A strand surface that mixes exposed aromatic rings with both positive and negative side chains poses an awkward chemical problem: a binder must cover the greasy patches without leaving the nearby polar groups stranded. Here that surface belongs to the single-stranded DNA-binding protein of Francisella sp. SYW-9, and its partner is a helical minibinder of 73 residues. All structures and binding outcomes are predictions from modelling, not measurements.

Target sequence: MSTLNRLTLIGRLGQDPEVKTTEKGLKIANFSIATNGGSKDNPTTTWHRLTVFDKSAEFVEQYYHKGDLVLVDGELENRAYNDKDGNKKYQLQIKVRRTQPLSSARSTNNSDNIPTMEDLNTVDDIAY

Starting binder: GFYDLSPEEKAQLIEDAKEDEYIGPYAEEIPGMSESEAIDLMADIAAGIDDPDEKYDLLYDFWFFWMNVRDDQ

This is the structural model for those sequences.
Amino acid sequence: MSTLNRLTLIGRLGQDPEVKTTEKGLKIANFSIATNGGSKDNPTTTWHRLTVFDKSAEFVEQYYHKGDLVLVDGELENRAYNDKDGNKKYQLQIKVRRTQPLSSARSTNNSDNIPTMEDLNTVDDIAY
Amino acid sequence: GFYDLSPEEKAQLIEDAKEDEYIGPYAEEIPGMSESEAIDLMADIAAGIDDPDEKYDLLYDFWFFWMNVRDDQ
Repeated sequence: MSTLNRLTLIGRLGQDPEVKTTEKGLKIANFSIATNGGSKDNPTTTWHRLTVFDKSAEFVEQYYHKGDLVLVDGELENRAYNDKDGNKKYQLQIKVRRTQPLSSARSTNNSDNIPTMEDLNTVDDIAY
Repeated sequence: GFYDLSPEEKAQLIEDAKEDEYIGPYAEEIPGMSESEAIDLMADIAAGIDDPDEKYDLLYDFWFFWMNVRDDQ
């Protein structure tokens, strides 16, 4: 039996994605989503920084906008490195396996432009 | 930057990266690159990887390395 490492987030984009394109056309998209937690009296917001590449970056560039509700499914990596004294330090990274829009925050007439769940699964296959 | 490493922590990360199959040959050069140069290098390395899972892992490994070792010039 293999182990399991899975992370699922549903949250809203804080800003439009930032997209970079290499000379060879590989796209890199960076965005952050907020999830809400805590209690009614002590609410918290957790921000999650995400990076996607290539076909997923193209999809995110086209369909993800500030305030949109999106799903992110992936793996958590707590990446180890050593300081000069040999002590282990860690940084959390999310390796995105799949992402899909859930609702649009755009208030005009664009709410019907959200892709279907089937279309988003196809994009996940391309994200490799 | 976002990944707030000390100069000593960056140096150790660079040293460790020398063992990486794909990043290792460039580990000492990458910190001095512009962002445009670094991501073009990442794309060039990725283009040489046929296995989709291996390519995917490289993209995240490279991005992690770059974001931690880049100069804040």

In the starting model, the binder's helix 1 lies by the target's Tyr81, helix 3 runs past Lys20 to Ile28, and helix 4 crosses Thr51, Phe53 and Lys95. Each mutant is built from the incumbent, the best design so far, and compared with it.

The first mutant changes leucine 13 to tryptophan, and the predicted result is a large loss of binding. Leu13, in helix 1, only grazes the target's Tyr81. The mutant yields no reliable bound structure, so contacts cannot explain the loss. The starting design stays.

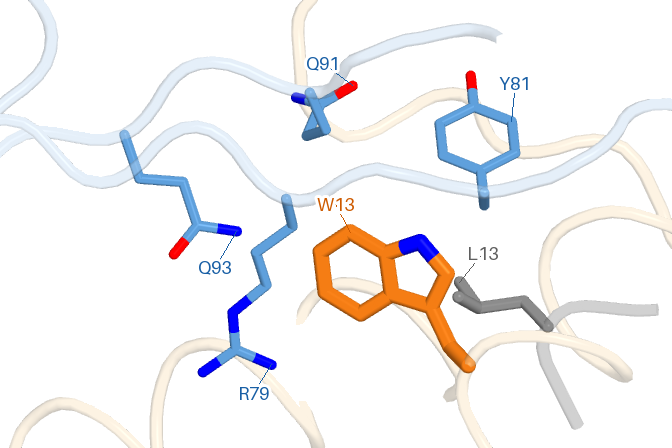
Leucine 13 to tryptophan near the target's Arg79, Tyr81 and Gln91, with the old side chain gray, the new one orange and target residues blue. The close-ups each come from a single predicted structure, whose polar contacts are dashed; the discussion ignores those that don't recur across predictions.

With leucine 13 to tryptophan, isoleucine 39 to leucine and tryptophan 63 to tyrosine together, the mutant is predicted to be the stronger binder. Trp13 now lies against the target's Arg79, Tyr81 and Gln91. Leu39, in helix 3, leaves Thr22 and Ile28 for Lys20. Tyr63, in helix 4, keeps the old ring's packing on Ile28, Thr51 and Phe53, but hydrogen-bonds to Asn30 instead of Thr51. The binder's Asp16 also gains a salt bridge to Arg79. No change can be credited alone, and all three enter the new incumbent.

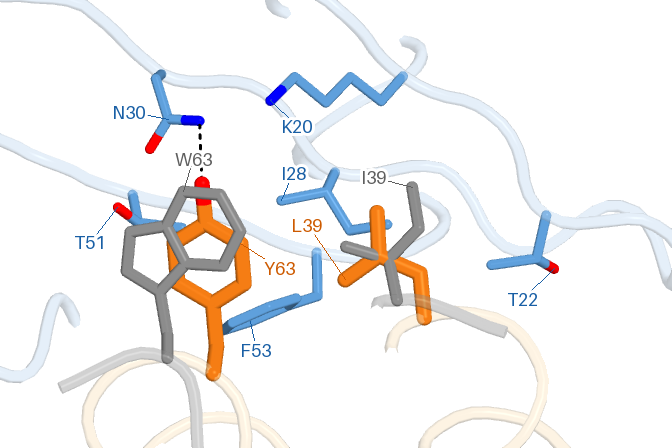
Tryptophan 63 to tyrosine and isoleucine 39 to leucine, with the target's Lys20, Ile28, Asn30, Thr51 and Phe53.

Following glutamate 9 to lysine and aspartate 16 to alanine, the target is expected to be bound less well. Lys9 removes a like-charge encounter with the target's Asp83 and hydrogen-bonds to Gln91, but Ala16 gives up the salt bridge to Arg79. That loss may outweigh the relief, and neither change is kept.

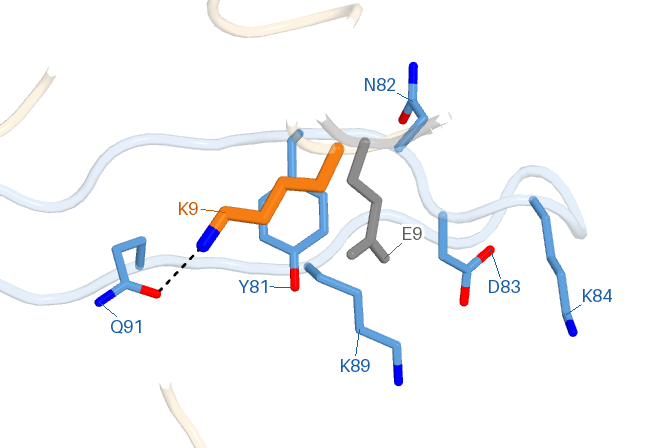
Glutamate 9 to lysine beside the target's Tyr81, Asp83, Lys89 and Gln91.

For methionine 42 to phenylalanine with leucine 59 to arginine, the prediction is a loss of binding. Both original side chains touch the target's Phe53, and Met42 also covers Ile28. Phe42 finds no lasting contact, while Arg59 turns to a salt bridge with Asp54. An exposed ion pair probably repays little of the lost hydrophobic burial. The incumbent stands.

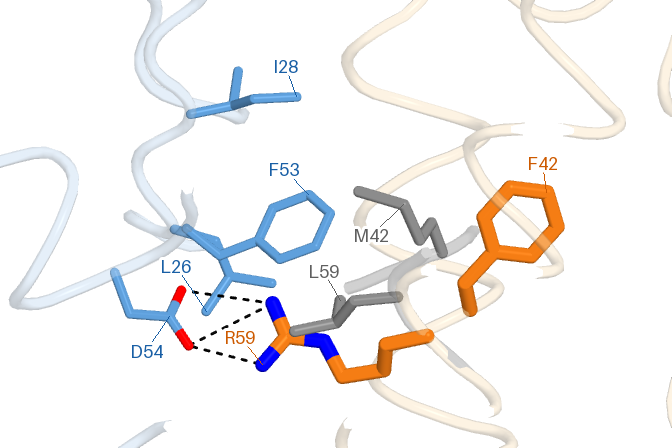
Leucine 59 to arginine and methionine 42 to phenylalanine near the target's Ile28, Phe53 and Asp54.

Returning tryptophan 13 to leucine probably gives an equally good binder in the model. The packing on the target's Arg79, Tyr81 and Gln91 disappears, and the binder's Tyr60 shifts, losing two backbone hydrogen bonds. The earlier gain therefore seems to owe more to positions 39 and 63 than to the indole ring. The tie leaves Trp13 in place.

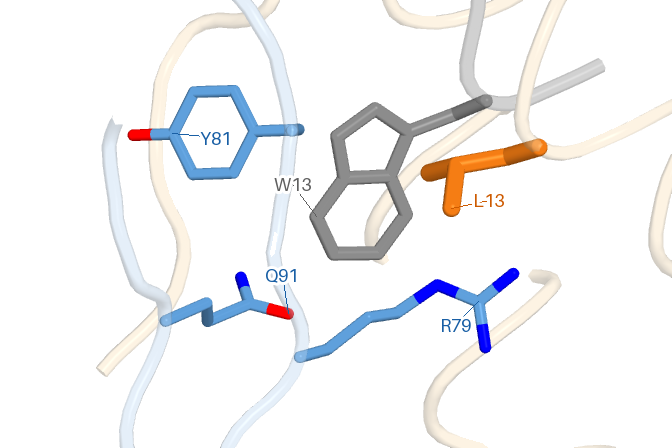
Tryptophan 13 to leucine beside the target's Arg79, Tyr81 and Gln91.

After glutamate 35 to tyrosine, binding is expected to be much weaker. Glu35, in helix 3, both rests against the target's Lys20 and forms a salt bridge with it. Tyrosine preserves only the packing, which suggests that the charge matters. The change is dropped.

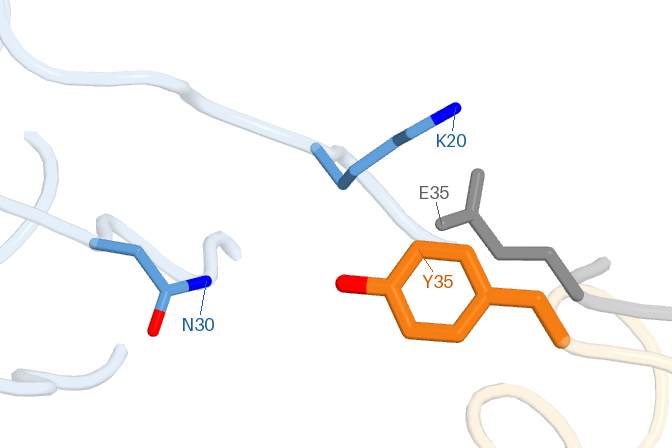
Glutamate 35 to tyrosine near the target's Lys20 and Asn30.

Glutamate 35 to tryptophan gives a large predicted loss. Again a ring touches the target's Lys20 without balancing its charge, and the binder's Tyr60 also swaps hydrogen-bond partners. The missing salt bridge is common to both aromatic mutants, making it the likelier cause. Glu35 stays.

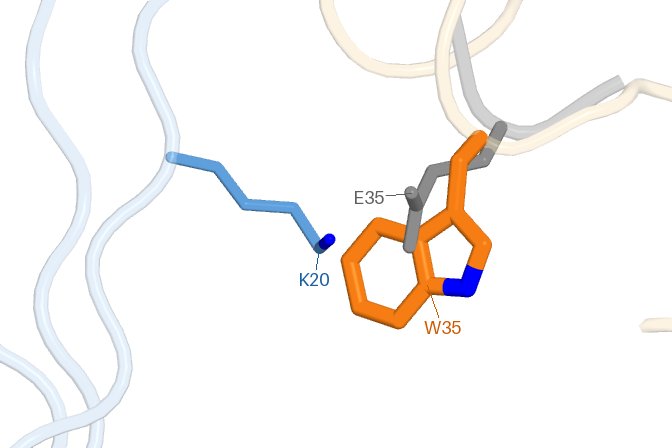
Glutamate 35 to tryptophan beside the target's Lys20.

Against the incumbent, glutamate 9 to tyrosine with leucine 59 to lysine is predicted to be a far weaker binder. Tyr9 settles on the target's Arg79 and Tyr81, while the binder's Trp13 loses Tyr81 and Gln91, so the two rings may compete for space. Lys59 keeps Phe53 and pairs with Asp54, yet this does not rescue the mutant, which is set aside.

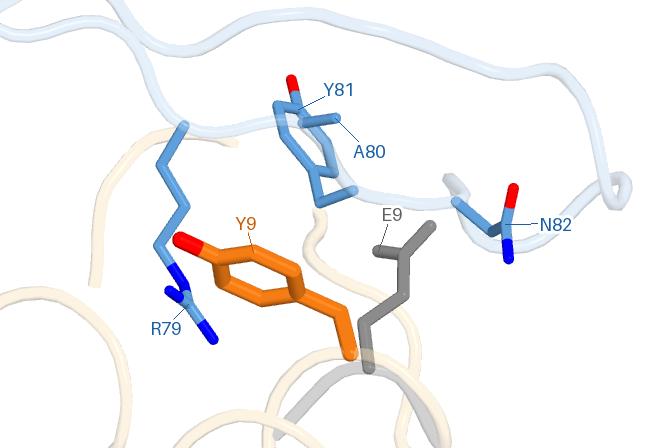
Glutamate 9 to tyrosine near the target's Arg79 and Tyr81, with the old binder superimposed on the new pose.

Following tyrosine 3 to phenylalanine, leucine 39 to methionine and tyrosine 63 to tryptophan, the target is expected to be bound much less well. Phe3, in the opening loop, only brushes the target's Gln91 and Arg49. Met39 spreads over Lys20, Thr21, Thr22 and Ile28, but Trp63 loses both the Asn30 hydrogen bond and the Thr51 packing. This fits a preference for tyrosine at 63 without isolating it. Nothing carries forward.

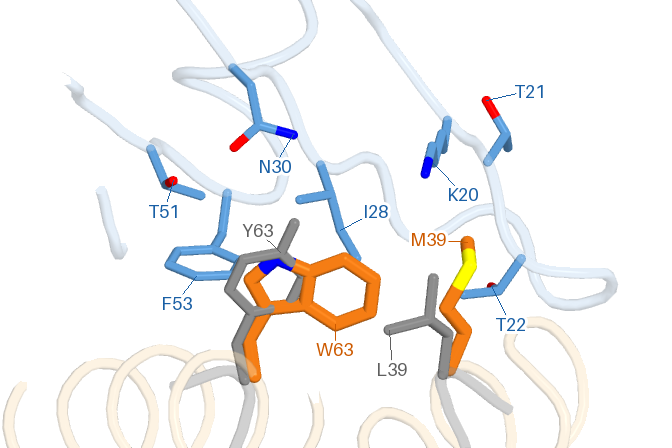
Tyrosine 63 to tryptophan and leucine 39 to methionine, with the target's Thr22, Ile28, Asn30, Thr51 and Phe53.

For leucine 59 to arginine with tyrosine 60 to phenylalanine, the computed result is a large loss. Arg59 again abandons the target's Phe53 for Asp54. Phe60 still packs on Phe53 and Lys95 but, lacking a hydroxyl, no longer bonds to the backbone of Thr51 and Val96. Either loss could contribute, and the incumbent remains.

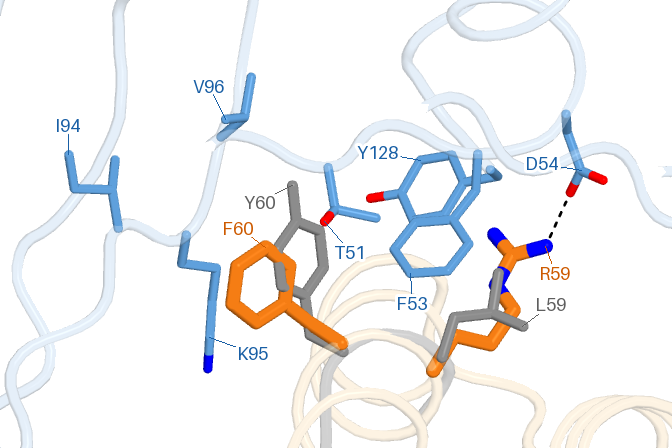
Tyrosine 60 to phenylalanine and leucine 59 to arginine among the target's Thr51, Phe53, Asp54, Lys95 and Val96.

The mutant with aspartate 16 to glutamine and aspartate 40 to asparagine is probably the stronger binder, by prediction. Gln16 holds the target's Arg79 through a hydrogen bond in place of a salt bridge. Asn40, in helix 3, keeps the bond to the backbone of Glu23 without setting a negative charge beside that acid. Relieved repulsion is a plausible explanation, though the changes are not separated. Both join the incumbent.

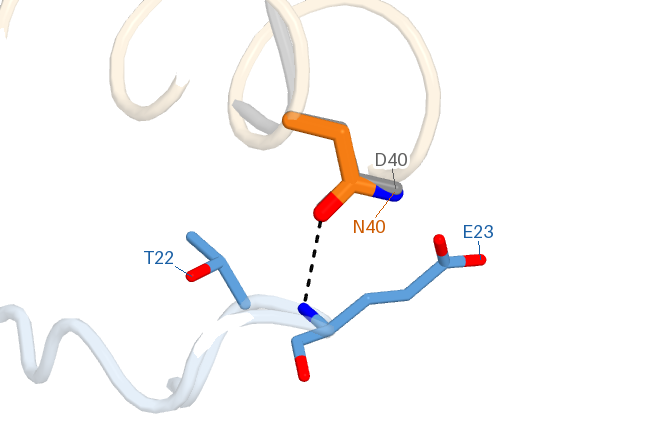
Aspartate 40 to asparagine beside the target's Thr22 and Glu23.

After tyrosine 56 to arginine, the target is expected to be bound better. Tyr56, in helix 4, packs on the target's Lys95 and Tyr128 and bonds to the backbone of Val96 and Tyr128. Arg56 forms a salt bridge with Glu75, bonds to the backbone of Lys95 and Val96, and lies along Arg97, Ala127 and Tyr128. A long side chain with several hydrogen-bond donors apparently suits this spot, despite Arg97's like charge. This mutant becomes the incumbent.

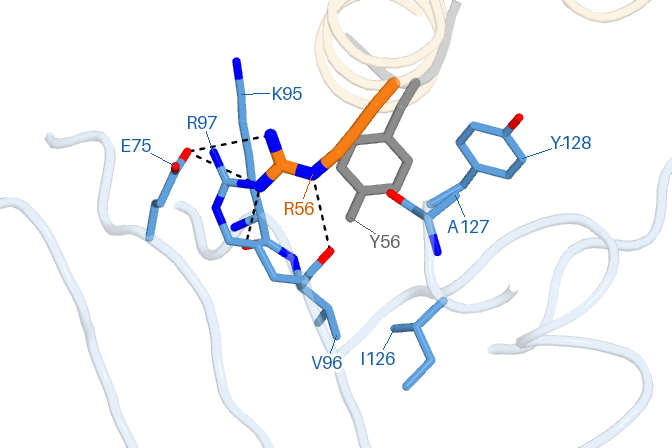
Tyrosine 56 to arginine among the target's Glu75, Lys95, Val96, Arg97 and Tyr128.

Leucine 39 to isoleucine with asparagine 40 to aspartate gives a predicted loss. Ile39 packs on the target's Thr22, Leu26 and Ile28, where Leu39 makes only glancing contacts. Asp40, however, trades the Glu23 backbone for Thr22, and the binder's Ala43 loses Thr22. Restoring the acid may unsettle this stretch, and both changes are discarded.

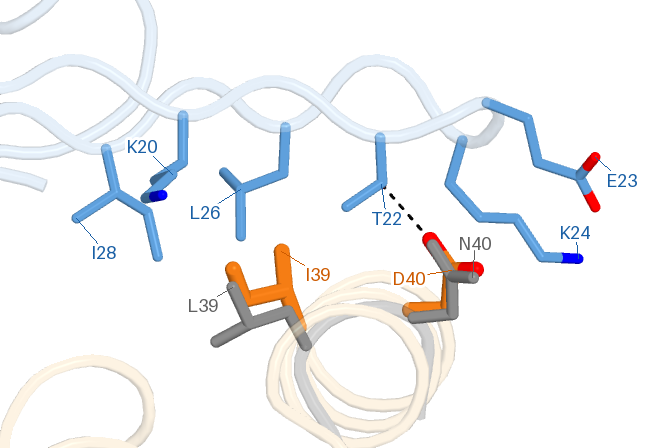
Leucine 39 to isoleucine and asparagine 40 to aspartate, with the target's Thr22, Glu23, Leu26 and Ile28.

Combining leucine 5 to proline, glutamine 16 to asparagine and tyrosine 60 to arginine gives a far weaker binder in the model. Pro5 lets go of the target's Tyr81, and the shorter Asn16 loses Arg79. Arg60 exchanges tyrosine's backbone bonds for a salt bridge with Glu77, uncomfortably near Arg79, while the binder's Arg56 loses Glu75. The blame cannot be divided, and the incumbent holds.

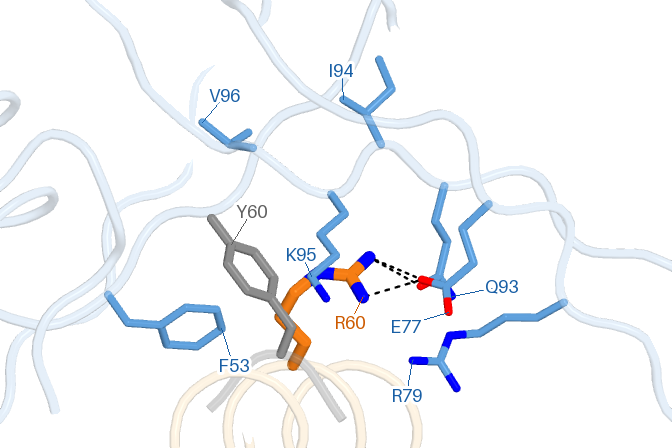
Tyrosine 60 to arginine near the target's Phe53, Glu77, Arg79 and Lys95.

Following tyrosine 60 to arginine alone, binding is expected to be much worse. Arg60 keeps a bond to the target's Val96 backbone but loses Thr51 and Tyr128, and the binder's Arg56 again parts from Glu75. A flexible cation seems a poor substitute for the ring, and may disturb its neighbor. Tyr60 is retained.

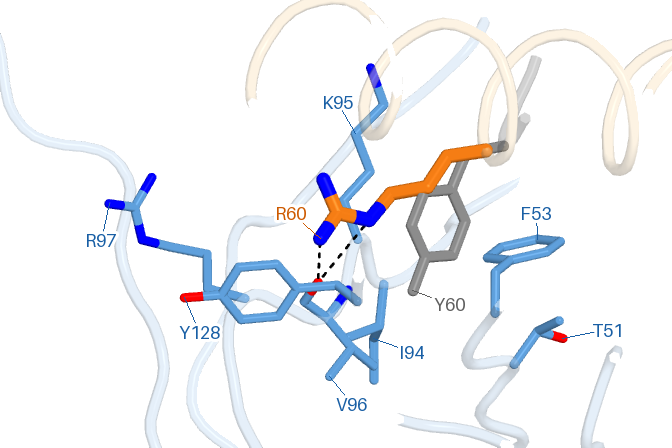
Tyrosine 60 to arginine beside the target's Thr51, Phe53, Val96 and Tyr128.

For glutamate 9 to leucine, glutamine 16 to asparagine and leucine 59 to phenylalanine, the prediction is a large loss. Leu9 forfeits the salt bridge that Glu9 now makes with the target's Lys89, and Asn16 again misses Arg79. Phe59 keeps Phe53 and reaches Leu26 and Asp54, but leaves Tyr128. The added hydrophobic surface apparently cannot replace the polar links, and none of the changes is kept.

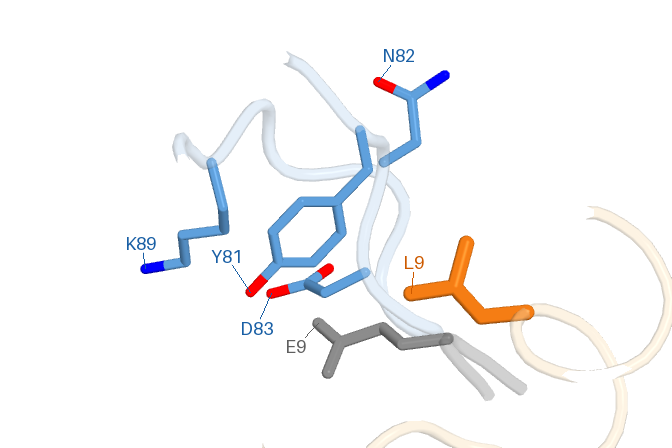
Glutamate 9 to leucine near the target's Tyr81, Asn82, Asp83 and Lys89.

With tyrosine 60 to histidine and phenylalanine 64 to methionine, the mutant is predicted to be the weaker binder. His60 bonds to the target's Glu77 and gives up Thr51, Phe53 and Val96, while Met64 keeps Gln93 but loses Ile94. Helix 4 probably covers the strands less completely, and the incumbent is unchanged.

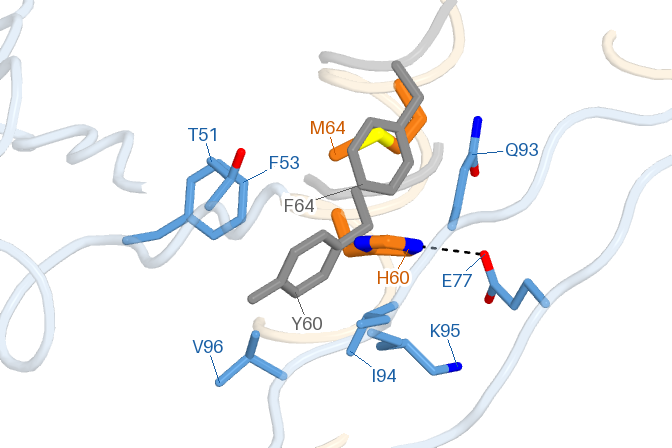
Tyrosine 60 to histidine and phenylalanine 64 to methionine, with the target's Phe53, Glu77, Gln93, Ile94 and Val96.

The best design overall carries Trp13, Gln16, Leu39, Asn40, Arg56 and Tyr63. It has a confidently modelled interface and is predicted to bind far better than the starting design.

Final binder: GFYDLSPEEKAQWIEQAKEDEYIGPYAEEIPGMSESEALNLMADIAAGIDDPDEKRDLLYDFYFFWMNVRDDQ

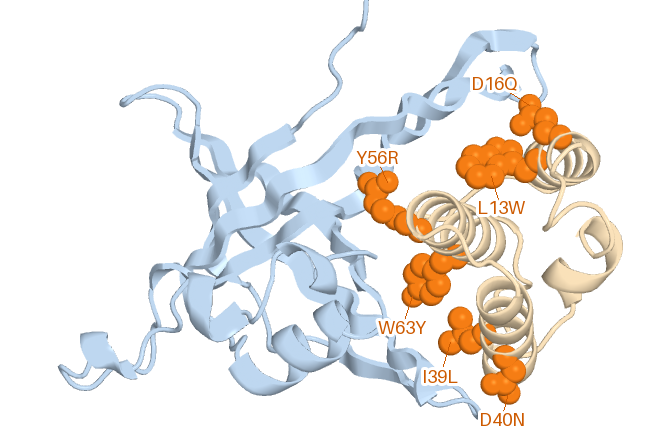
The whole final complex, with the target pale blue, the binder pale orange and the side chains that differ from the start as orange spheres.

The clearest lessons come from single changes. The predictions favor an acid at binder position 35 facing the target's Lys20, arginine at 56 reaching Glu75 and the nearby backbone, and tyrosine at 60 lying between Thr51, Phe53 and Val96. Aromatic rings at 35 and arginine at 60 are to be avoided.

Less directly, the predictions favor tyrosine at 63 bonding to the target's Asn30, methionine at 42 and leucine at 59 covering Phe53, a neutral amide at 40 beside Glu23, glutamine at 16 long enough to reach Arg79, and glutamate at 9 near Lys89. Position 13 can take leucine or tryptophan once Leu39 and Tyr63 are present. Mutants that put a cation at 59 fare worse despite pairing with Asp54, so a new salt bridge or extra packing is worth seeking mainly where the existing polar links and the cover over Phe53 survive.